# Substitutions in a minibinder against an Amycolatopsis DUF4913 protein

The target was a DUF4913 domain-containing protein from Amycolatopsis.

Target sequence: MQAGSGKKKSKKEPEPSTWDPAELVRWLETTVFPVYLRPLGRPGMHWCSRWWAHAEAWARFAACHRAWQELVAEPGIGLSVWHRDHLDPMLLQLLGENGPFAACTPRSHTDPTRARHVQPPSYDTEEIPRKEQSRRGR

Starting binder: QALFDFSEFDLKGFSPEERKKIYETMKLVMPDLKEIFENNGEFSEEDIEAIKEFIRNARLMLKLMQ

Predicted structure:
């Protein structure tokens, strides 16, 4: 049974906090990027100046922002939970070797999703033996 | 606003308010294009591709929120 026209799509009709990409961008530029992206010189961390051209980045940033909106209002551990459960995993996935920016540079956008394949980090024998116990005089 | 011609771009499925949000967001993330948007200038091929990619991503985001 339809509610008729008396209830115009009020649940979906202009819900600015539901879909507001400009607000997401402003939040990213004022809250996330200045604080958490400043160490872009770290090995194995990748960025794209056209981050907005990556669908995965939009999806993950938007989800992180929504979690922030709920959790920042909870006194006590809300922000701590947001860091642990939402921000940290998002940054690890987006900026890491397996994320959407892995084939990008600051001046060259490449969409890795069509050619994406996961490769392990470079942990060859010079850096970290692969949990091998000390070799017995091999 | 009325200066930017969206006719080259597929905006089907977006409400008038969502189209405004797309426009404002493009000006934020592509500030070099802000001058072109507001002065009715010409977009390069690279700019057109960036705008198409942005709109495609906005459409995917809207679907995910449905």
């Amino acid at each position: 049974m339809q509610a008729g026209s008396g209830k115009k799509k009020s649940k979906k009709e202009p819900e600015p906090s539901t879909w507001d990409p400009a607000e997401l961008v402003r939040w990213l530029e004022t809250t996330v990027f200045p604080v958490y992206l400043r160490p872009l010189g770290r090995p194995g961390m990748h960025w794209c100046s056209r981050w907005w051209a990556h669908a995965e980045a939009w999806a993950r940033f938007a989800a992180c922002h929504r979690a922030w909106q709920e959790l920042v209002a909870e006194p006590g551990i809300g922000l701590s939970v947001w860091h642990r459960d939402h921000l940290d995993p998002m940054l690890l996935q987006l900026l890491g070797e397996n994320g959407p920016f892995a084939a990008c540079t600051p001046r060259s956008h490449t969409d890795p999703t069509r050619a994406r394949h996961v490769q392990p980090p470079s942990y060859d024998t010079e850096e970290i033996p692969r949990k091998e116990q000390s070799r017995r005089g091999r | 606003q009325a200066l930017f011609d969206f006719s080259e771009f597929d905006l089907k499925g977006f409400s008038p308010e969502e189209r405004k949000k797309i426009y404002e967001t493009m000006k934020l993330v592509m500030p070099d294009l802000k001058e072109i948007f507001e002065n009715n200038g010409e977009f390069s091929e690279e700019d057109i591709e960036a705008i198409k990619e942005f709109i495609r991503n906005a459409r995917l985001m809207l679907k995910l929120m449905q």

All structures and outcomes described here were computed, not measured in an experiment.

## N to P at position 57

Predicted binding rose with N to P at position 57. In the binder's third helix, N57 had hydrogen-bonded to the backbone of target W52 and A53 and rested against A55 and W58. Proline gave up those bonds and packed against A53, A55 and W58, a nonpolar patch that may suit its compact ring. Elsewhere, binder E53 gained a salt bridge to target R50, while binder E18, K21 and I22 stopped packing against target W19. This variant became the baseline.

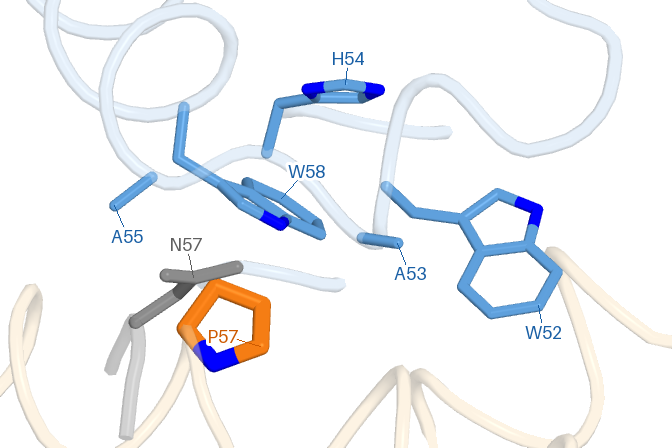
N to P at position 57, with the old side chain in gray, the new one in orange and target W52, A53, H54, A55 and W58 in blue. Only one of the repeated predictions is pictured each time, with dashes for its possible hydrogen bonds; the text goes by what most predictions agree on, which may be fewer bonds.

## L to W at position 28

The variant with L to W at position 28 fell far short of the baseline in predicted binding. Tryptophan touched the same target residues from the first helix as leucine had, A22, V25 and R26, but the binder shifted on the target. The broad ring may not have fitted without displacing its neighbors. L28 stayed.

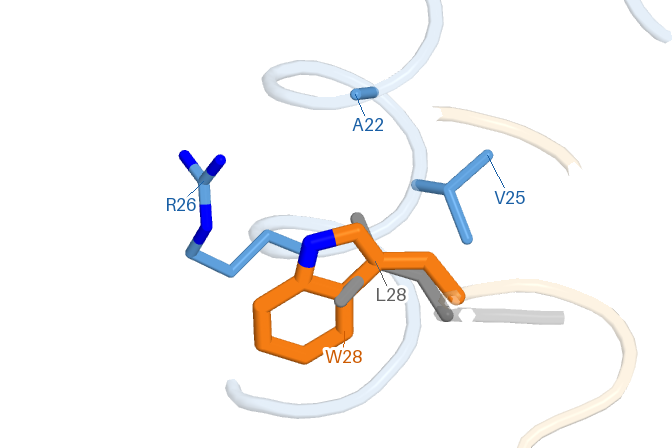
L to W at position 28 beside target A22, V25 and R26, with the old binder laid onto the new pose.

## T to F at position 25

For the binder carrying T to F at position 25, modelled association was strongly disfavored relative to the baseline. T25, in the first helix, had nestled against target P21, A22 and W58 and hydrogen-bonded to the A22 backbone. The variant could not be placed reliably, so its contacts were unknown. Phenylalanine's side chain cannot make that bond and was probably too large for the site. T25 was kept.

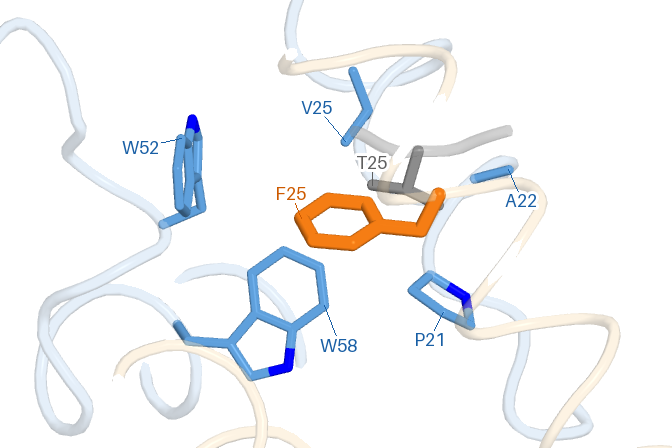
T to F at position 25, with target P21, A22, V25, W52 and W58.

## L to F at position 62

Against the baseline, L to F at position 62 gave stronger predicted binding. Leucine had touched only target W19 from the third helix, whereas phenylalanine also reached S17 and P21. Its flat ring plausibly covered more of this surface, where tryptophan and proline offer good partners for an aromatic group. Binder K21 also gained contact with target D20, and binder M65 formed a backbone hydrogen bond with target R66. The baseline now carried both P57 and F62.

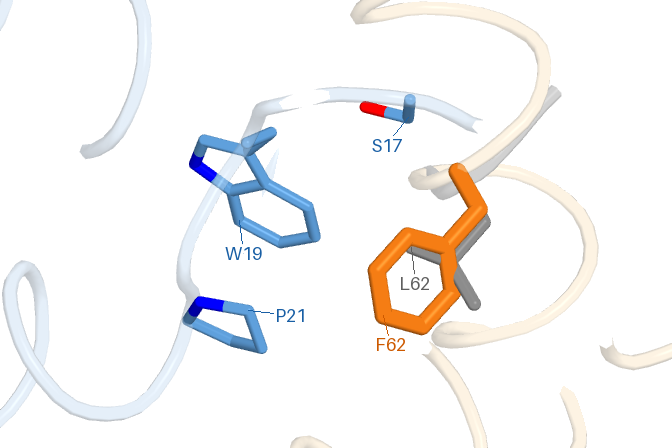
L to F at position 62 near target S17, W19 and P21, with the old binder superimposed on the new pose.

## A to Q at position 50

Once A to Q at position 50 was in the sequence, expected affinity was essentially unchanged. Alanine, in the third helix, had only grazed target R50 and W52, and the longer glutamine settled against both. The added contact may have been offset by the cost of restraining a flexible side chain. The substitution was not adopted.

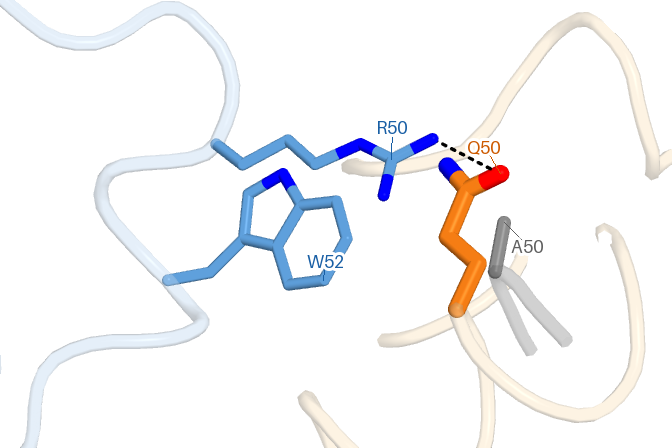
A to Q at position 50, next to target R50 and W52.

## M to Y at position 61

Computed binding dropped with M to Y at position 61. From the third helix, methionine had lain against target W19, W58 and A59. Tyrosine kept W58 and reached A62 but lost W19 and A59, and binder M65 lost its own contact with target A62. A rigid ring with a polar tip seemed to fit this space less well than an aliphatic chain. M61 remained.

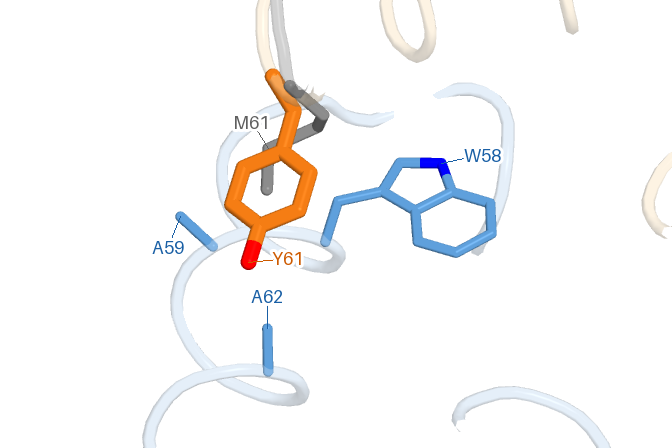
M to Y at position 61 with target W58, A59 and A62, the old binder overlaid on the new pose.

## E to S at position 45

The variant with E to S at position 45 roughly matched the baseline in the predictions. Neither side chain made lasting contact with the target from this third-helix position, which probably explained why removing the charge mattered so little. The baseline kept E45.

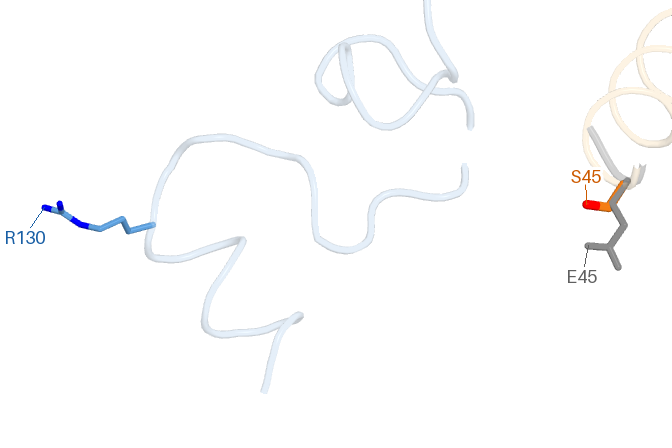
E to S at position 45, shown with target R130.

## V to Y at position 29

With V to Y at position 29, predicted association was far less favorable than for the baseline. Valine, in the first helix, had packed against target V25 and W52, and tyrosine added W51. Binder E53 picked up target A53 and binder F54 picked up target P21, but binder M30 and F54 both lost target W52. The bulky ring apparently made its new contact at the expense of neighboring packing, and it was not kept.

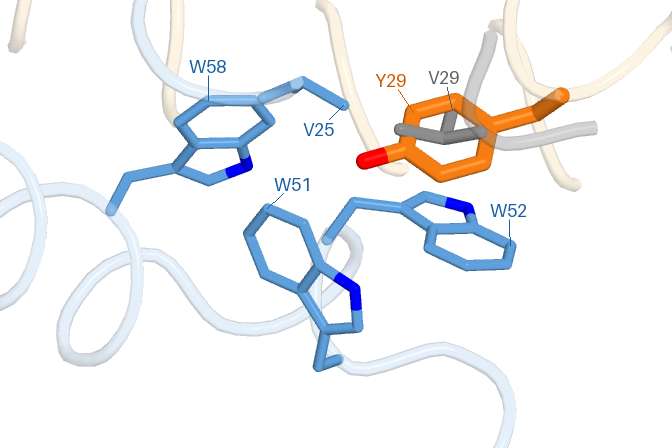
V to Y at position 29 among target V25, W51, W52 and W58.

## R to S at position 56

Compared with the baseline, R to S at position 56 gave about equivalent computed binding. Although it sat beside P57 in the binder's third helix, neither arginine nor serine engaged the target steadily, so there seemed to be little to lose or gain. R56 stayed.

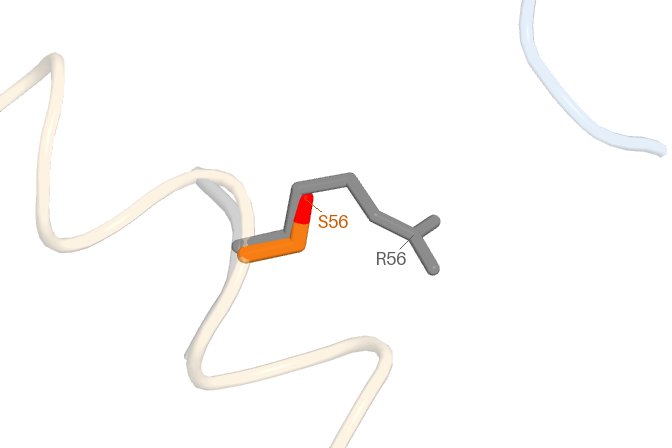
R to S at position 56, with the old binder laid onto the new pose and no target residue near enough to draw.

## F to I at position 54

Once F to I at position 54 was introduced, predicted affinity was lower. F54, in the third helix, had spanned target W52 and W58, but isoleucine reached only W58. Binder T25 also stopped packing against target A22, though binder E53 gained target A53. Hydrophobicity alone appeared insufficient where a ring could bridge the two tryptophans. F54 was retained.

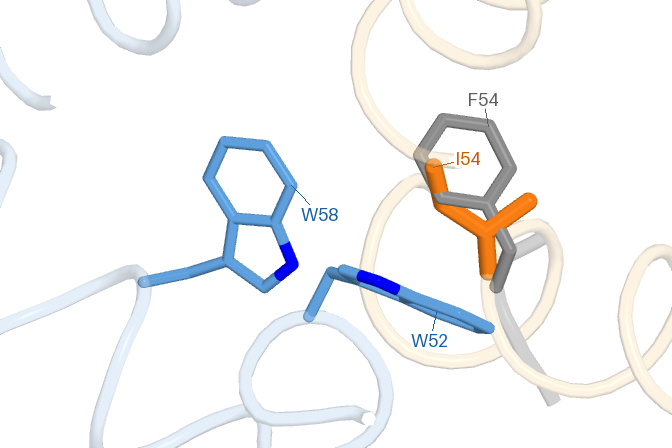
F to I at position 54, beside target W52 and W58.

## E to L at position 42

Modelled binding fell sharply with E to L at position 42. This binder loop position had no stable contact with the target before or after, and the only loss elsewhere was between binder K21 and target D20. The contacts did not explain so large a drop. E42 was kept.

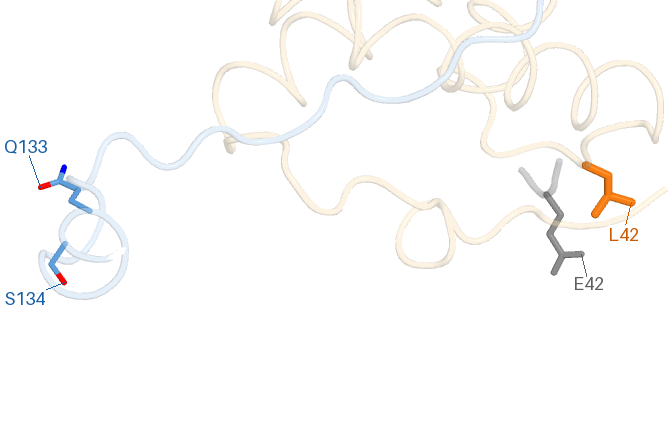
E to L at position 42, shown with target Q133 and S134.

## M to L at position 61

The variant with M to L at position 61 was predicted to bind about as well as the baseline. Leucine preserved methionine's contacts with target W19, W58 and A59, as tyrosine had not. That supported the idea that this site suits a medium-sized aliphatic side chain. With no clear gain, M61 stayed.

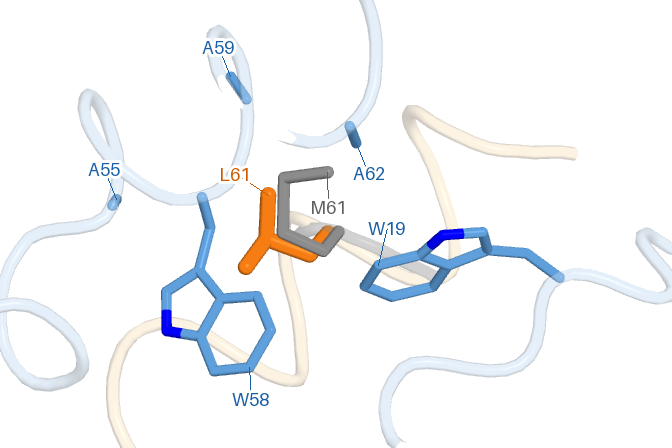
M to L at position 61 among target W19, A55, W58, A59 and A62.

## A to S at position 50

For the binder carrying A to S at position 50, computed association was on par with the baseline. Serine hydrogen-bonded to target R50, which alanine had merely brushed. Such a bond competes with water and may yield little net benefit. As with glutamine, extra contact brought no clear advantage, and A50 remained.

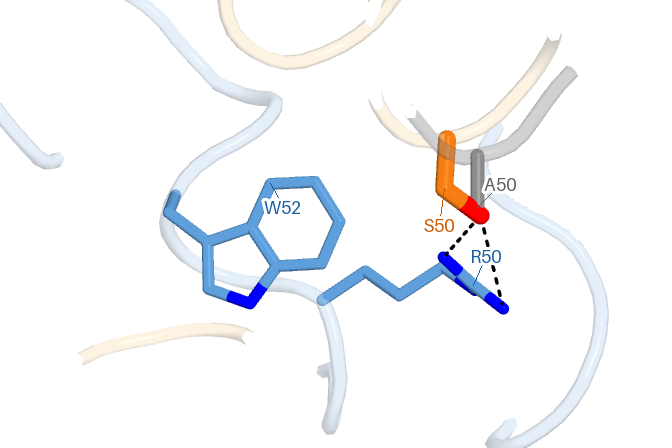
A to S at position 50, next to target R50 and W52.

## E to D at position 45

Set against the baseline, E to D at position 45 was roughly equivalent in predicted binding. Aspartate kept the charge on a shorter side chain and, like glutamate, formed no persistent target contact. Together with the serine result, this suggested a position tolerant of different polar residues. The baseline did not change.

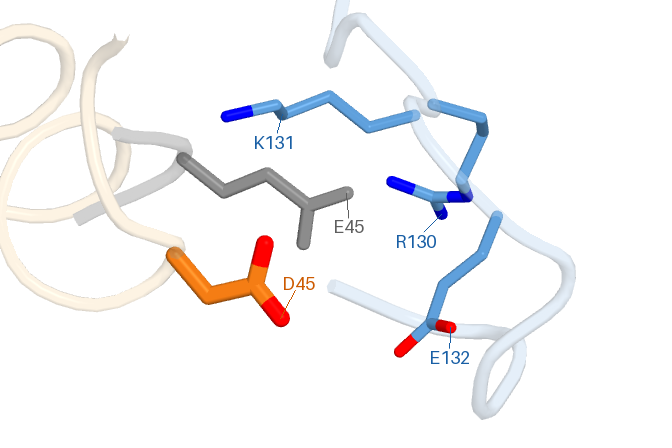
E to D at position 45, shown with target R130, K131 and E132.

## M to E at position 30

With M to E at position 30 in place, expected affinity was lower. M30, in the loop after the first helix, had leaned on target W52. Glutamate kept that contact and added a salt bridge to target R50, while binder E53 gained target A53. Partly burying a charge against tryptophan may have cost more than the salt bridge returned. M30 stayed.

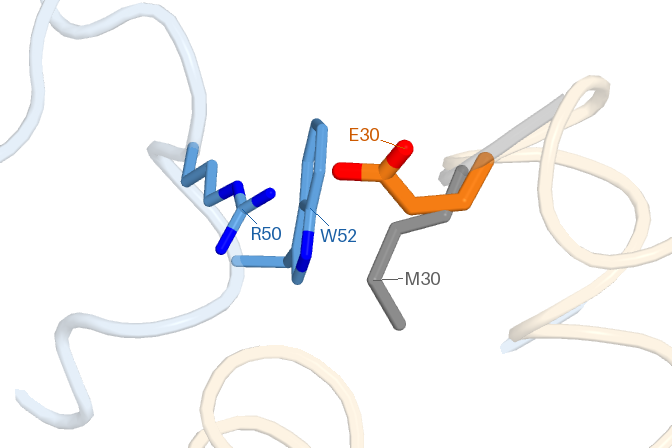
M to E at position 30 near target R50 and W52, with the old binder superimposed on the new pose.

## F to K at position 54

Predicted binding dropped steeply with F to K at position 54. No dependable arrangement of the complex emerged, so lysine's contacts could not be read. It presumably gave up the aromatic packing against target W52 and W58 and also brought a charge into a nonpolar site, which would explain why it fared worse than isoleucine. F54 was again kept.

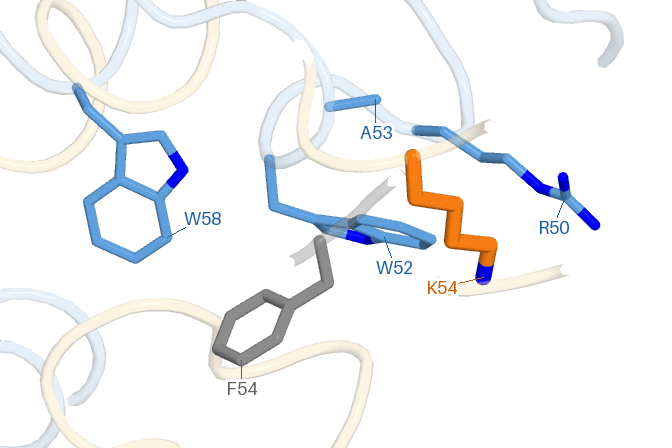
F to K at position 54 with target R50, W52, A53 and W58, the variant laid onto the earlier design's pose.

## V to M at position 29

The variant with V to M at position 29 underperformed the baseline in the predictions. Methionine held valine's contacts with target V25 and W52 and added W51 and W58, while binder E53 gained target A53. As with tyrosine, the extra reach may have meant crowding, with methionine's flexibility perhaps softening the penalty. V29 remained.

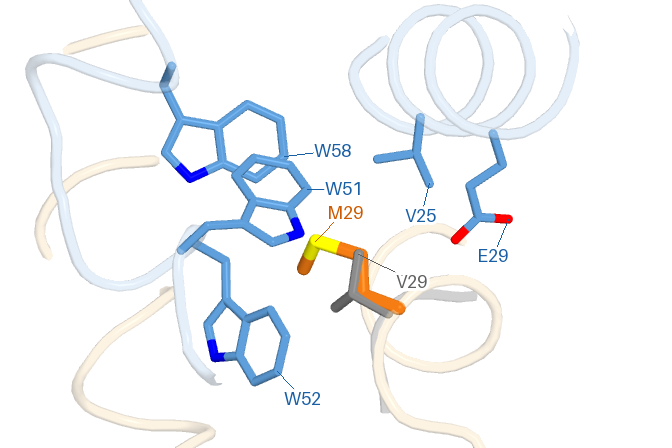
V to M at position 29 among target V25, E29, W51, W52 and W58.

## Q to S at position 66

For the binder with Q to S at position 66, modelled association was about level with the baseline. Glutamine, at the binder's C-terminus, had only skimmed target S17, and serine found no steady partner. That light touch apparently contributed little. The substitution was not carried forward.

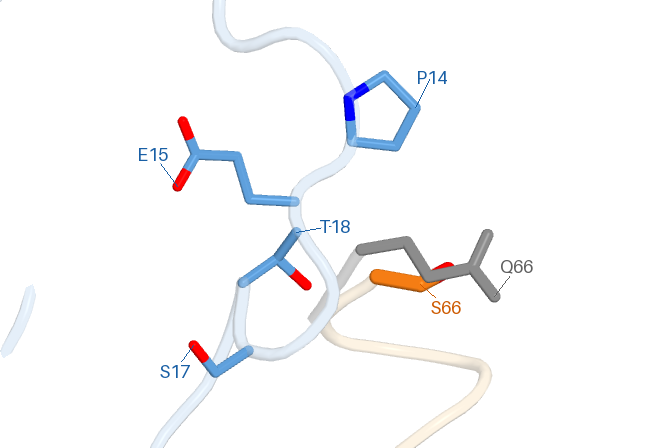
Q to S at position 66, with target P14, E15, S17 and T18.

## T to F at position 25, alongside F62

Against the baseline that now included F62, T to F at position 25 again gave far weaker predicted binding. This time the contacts could be read: phenylalanine kept target P21 and A22 and added V25, W52 and W58, but the hydrogen bond to the A22 backbone was gone. Binder E53 gained target A53 and binder F54 gained target P21, while binder M30 lost target W52. The ring probably intruded on existing packing as well as removing a polar anchor. T25 stayed.

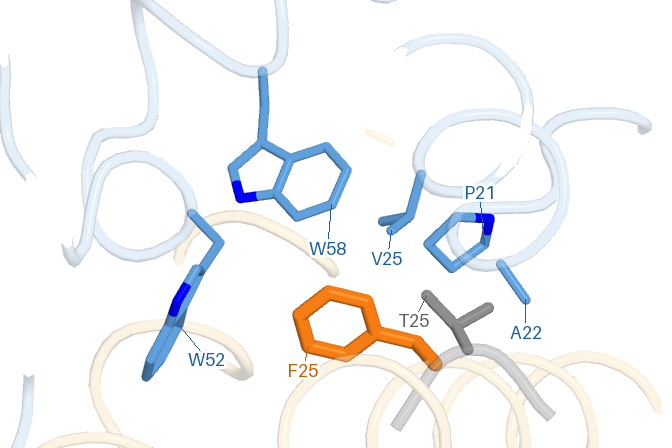
T to F at position 25, shown among target P21, A22, V25, W52 and W58.

## The resulting design

The best design carried two substitutions, N to P at position 57 and L to F at position 62. Its predicted binding was far better than that of the starting binder, and its interface was modelled with confidence.

Final sequence: QALFDFSEFDLKGFSPEERKKIYETMKLVMPDLKEIFENNGEFSEEDIEAIKEFIRPARLMFKLMQ

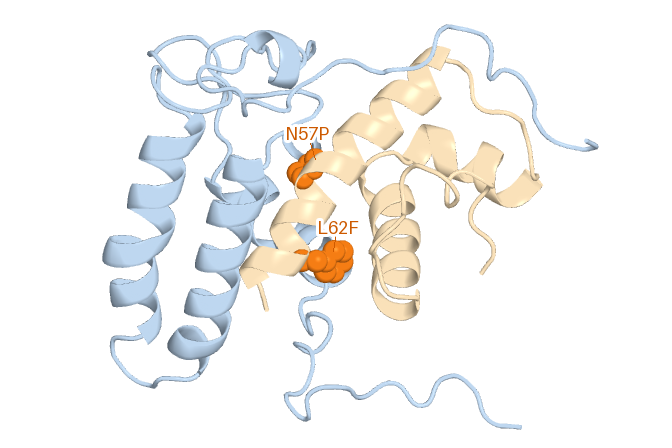
The whole final complex, with the target in pale blue, the binder in pale orange and the side chains that differ from the start as orange spheres.

## What this target wants from a binder

The predictions favored a closely fitted, mostly nonpolar face over target W19, W52 and W58. On the binder's third helix, that meant an aromatic ring at 54 spanning target W52 and W58, proline at 57, methionine or leucine at 61, and phenylalanine at 62 against target S17, W19 and P21. In and just after the first helix, they favored modest sizes: a small hydrogen-bonding threonine at 25, leucine at 28, valine at 29 and an uncharged methionine at 30.

Polar contacts accompanied this core, from binder K21 to the backbone of target S17 and W19, from binder E53 to target R50, and from binder M65 to target R66 through a backbone hydrogen bond, though none of these positions was varied. The polar substitutions tried at binder positions 45, 50, 56 and 66 made little difference.

The predictions disfavored extra bulk at binder positions 25, 28 and 29, tyrosine at 61, glutamate at 30, loss of the ring at 54 and, for unclear reasons, leucine at 42. Several of these variants touched more of the target and still fared worse, so added contact was a poor guide unless the side chain also suited the size and chemistry of its site.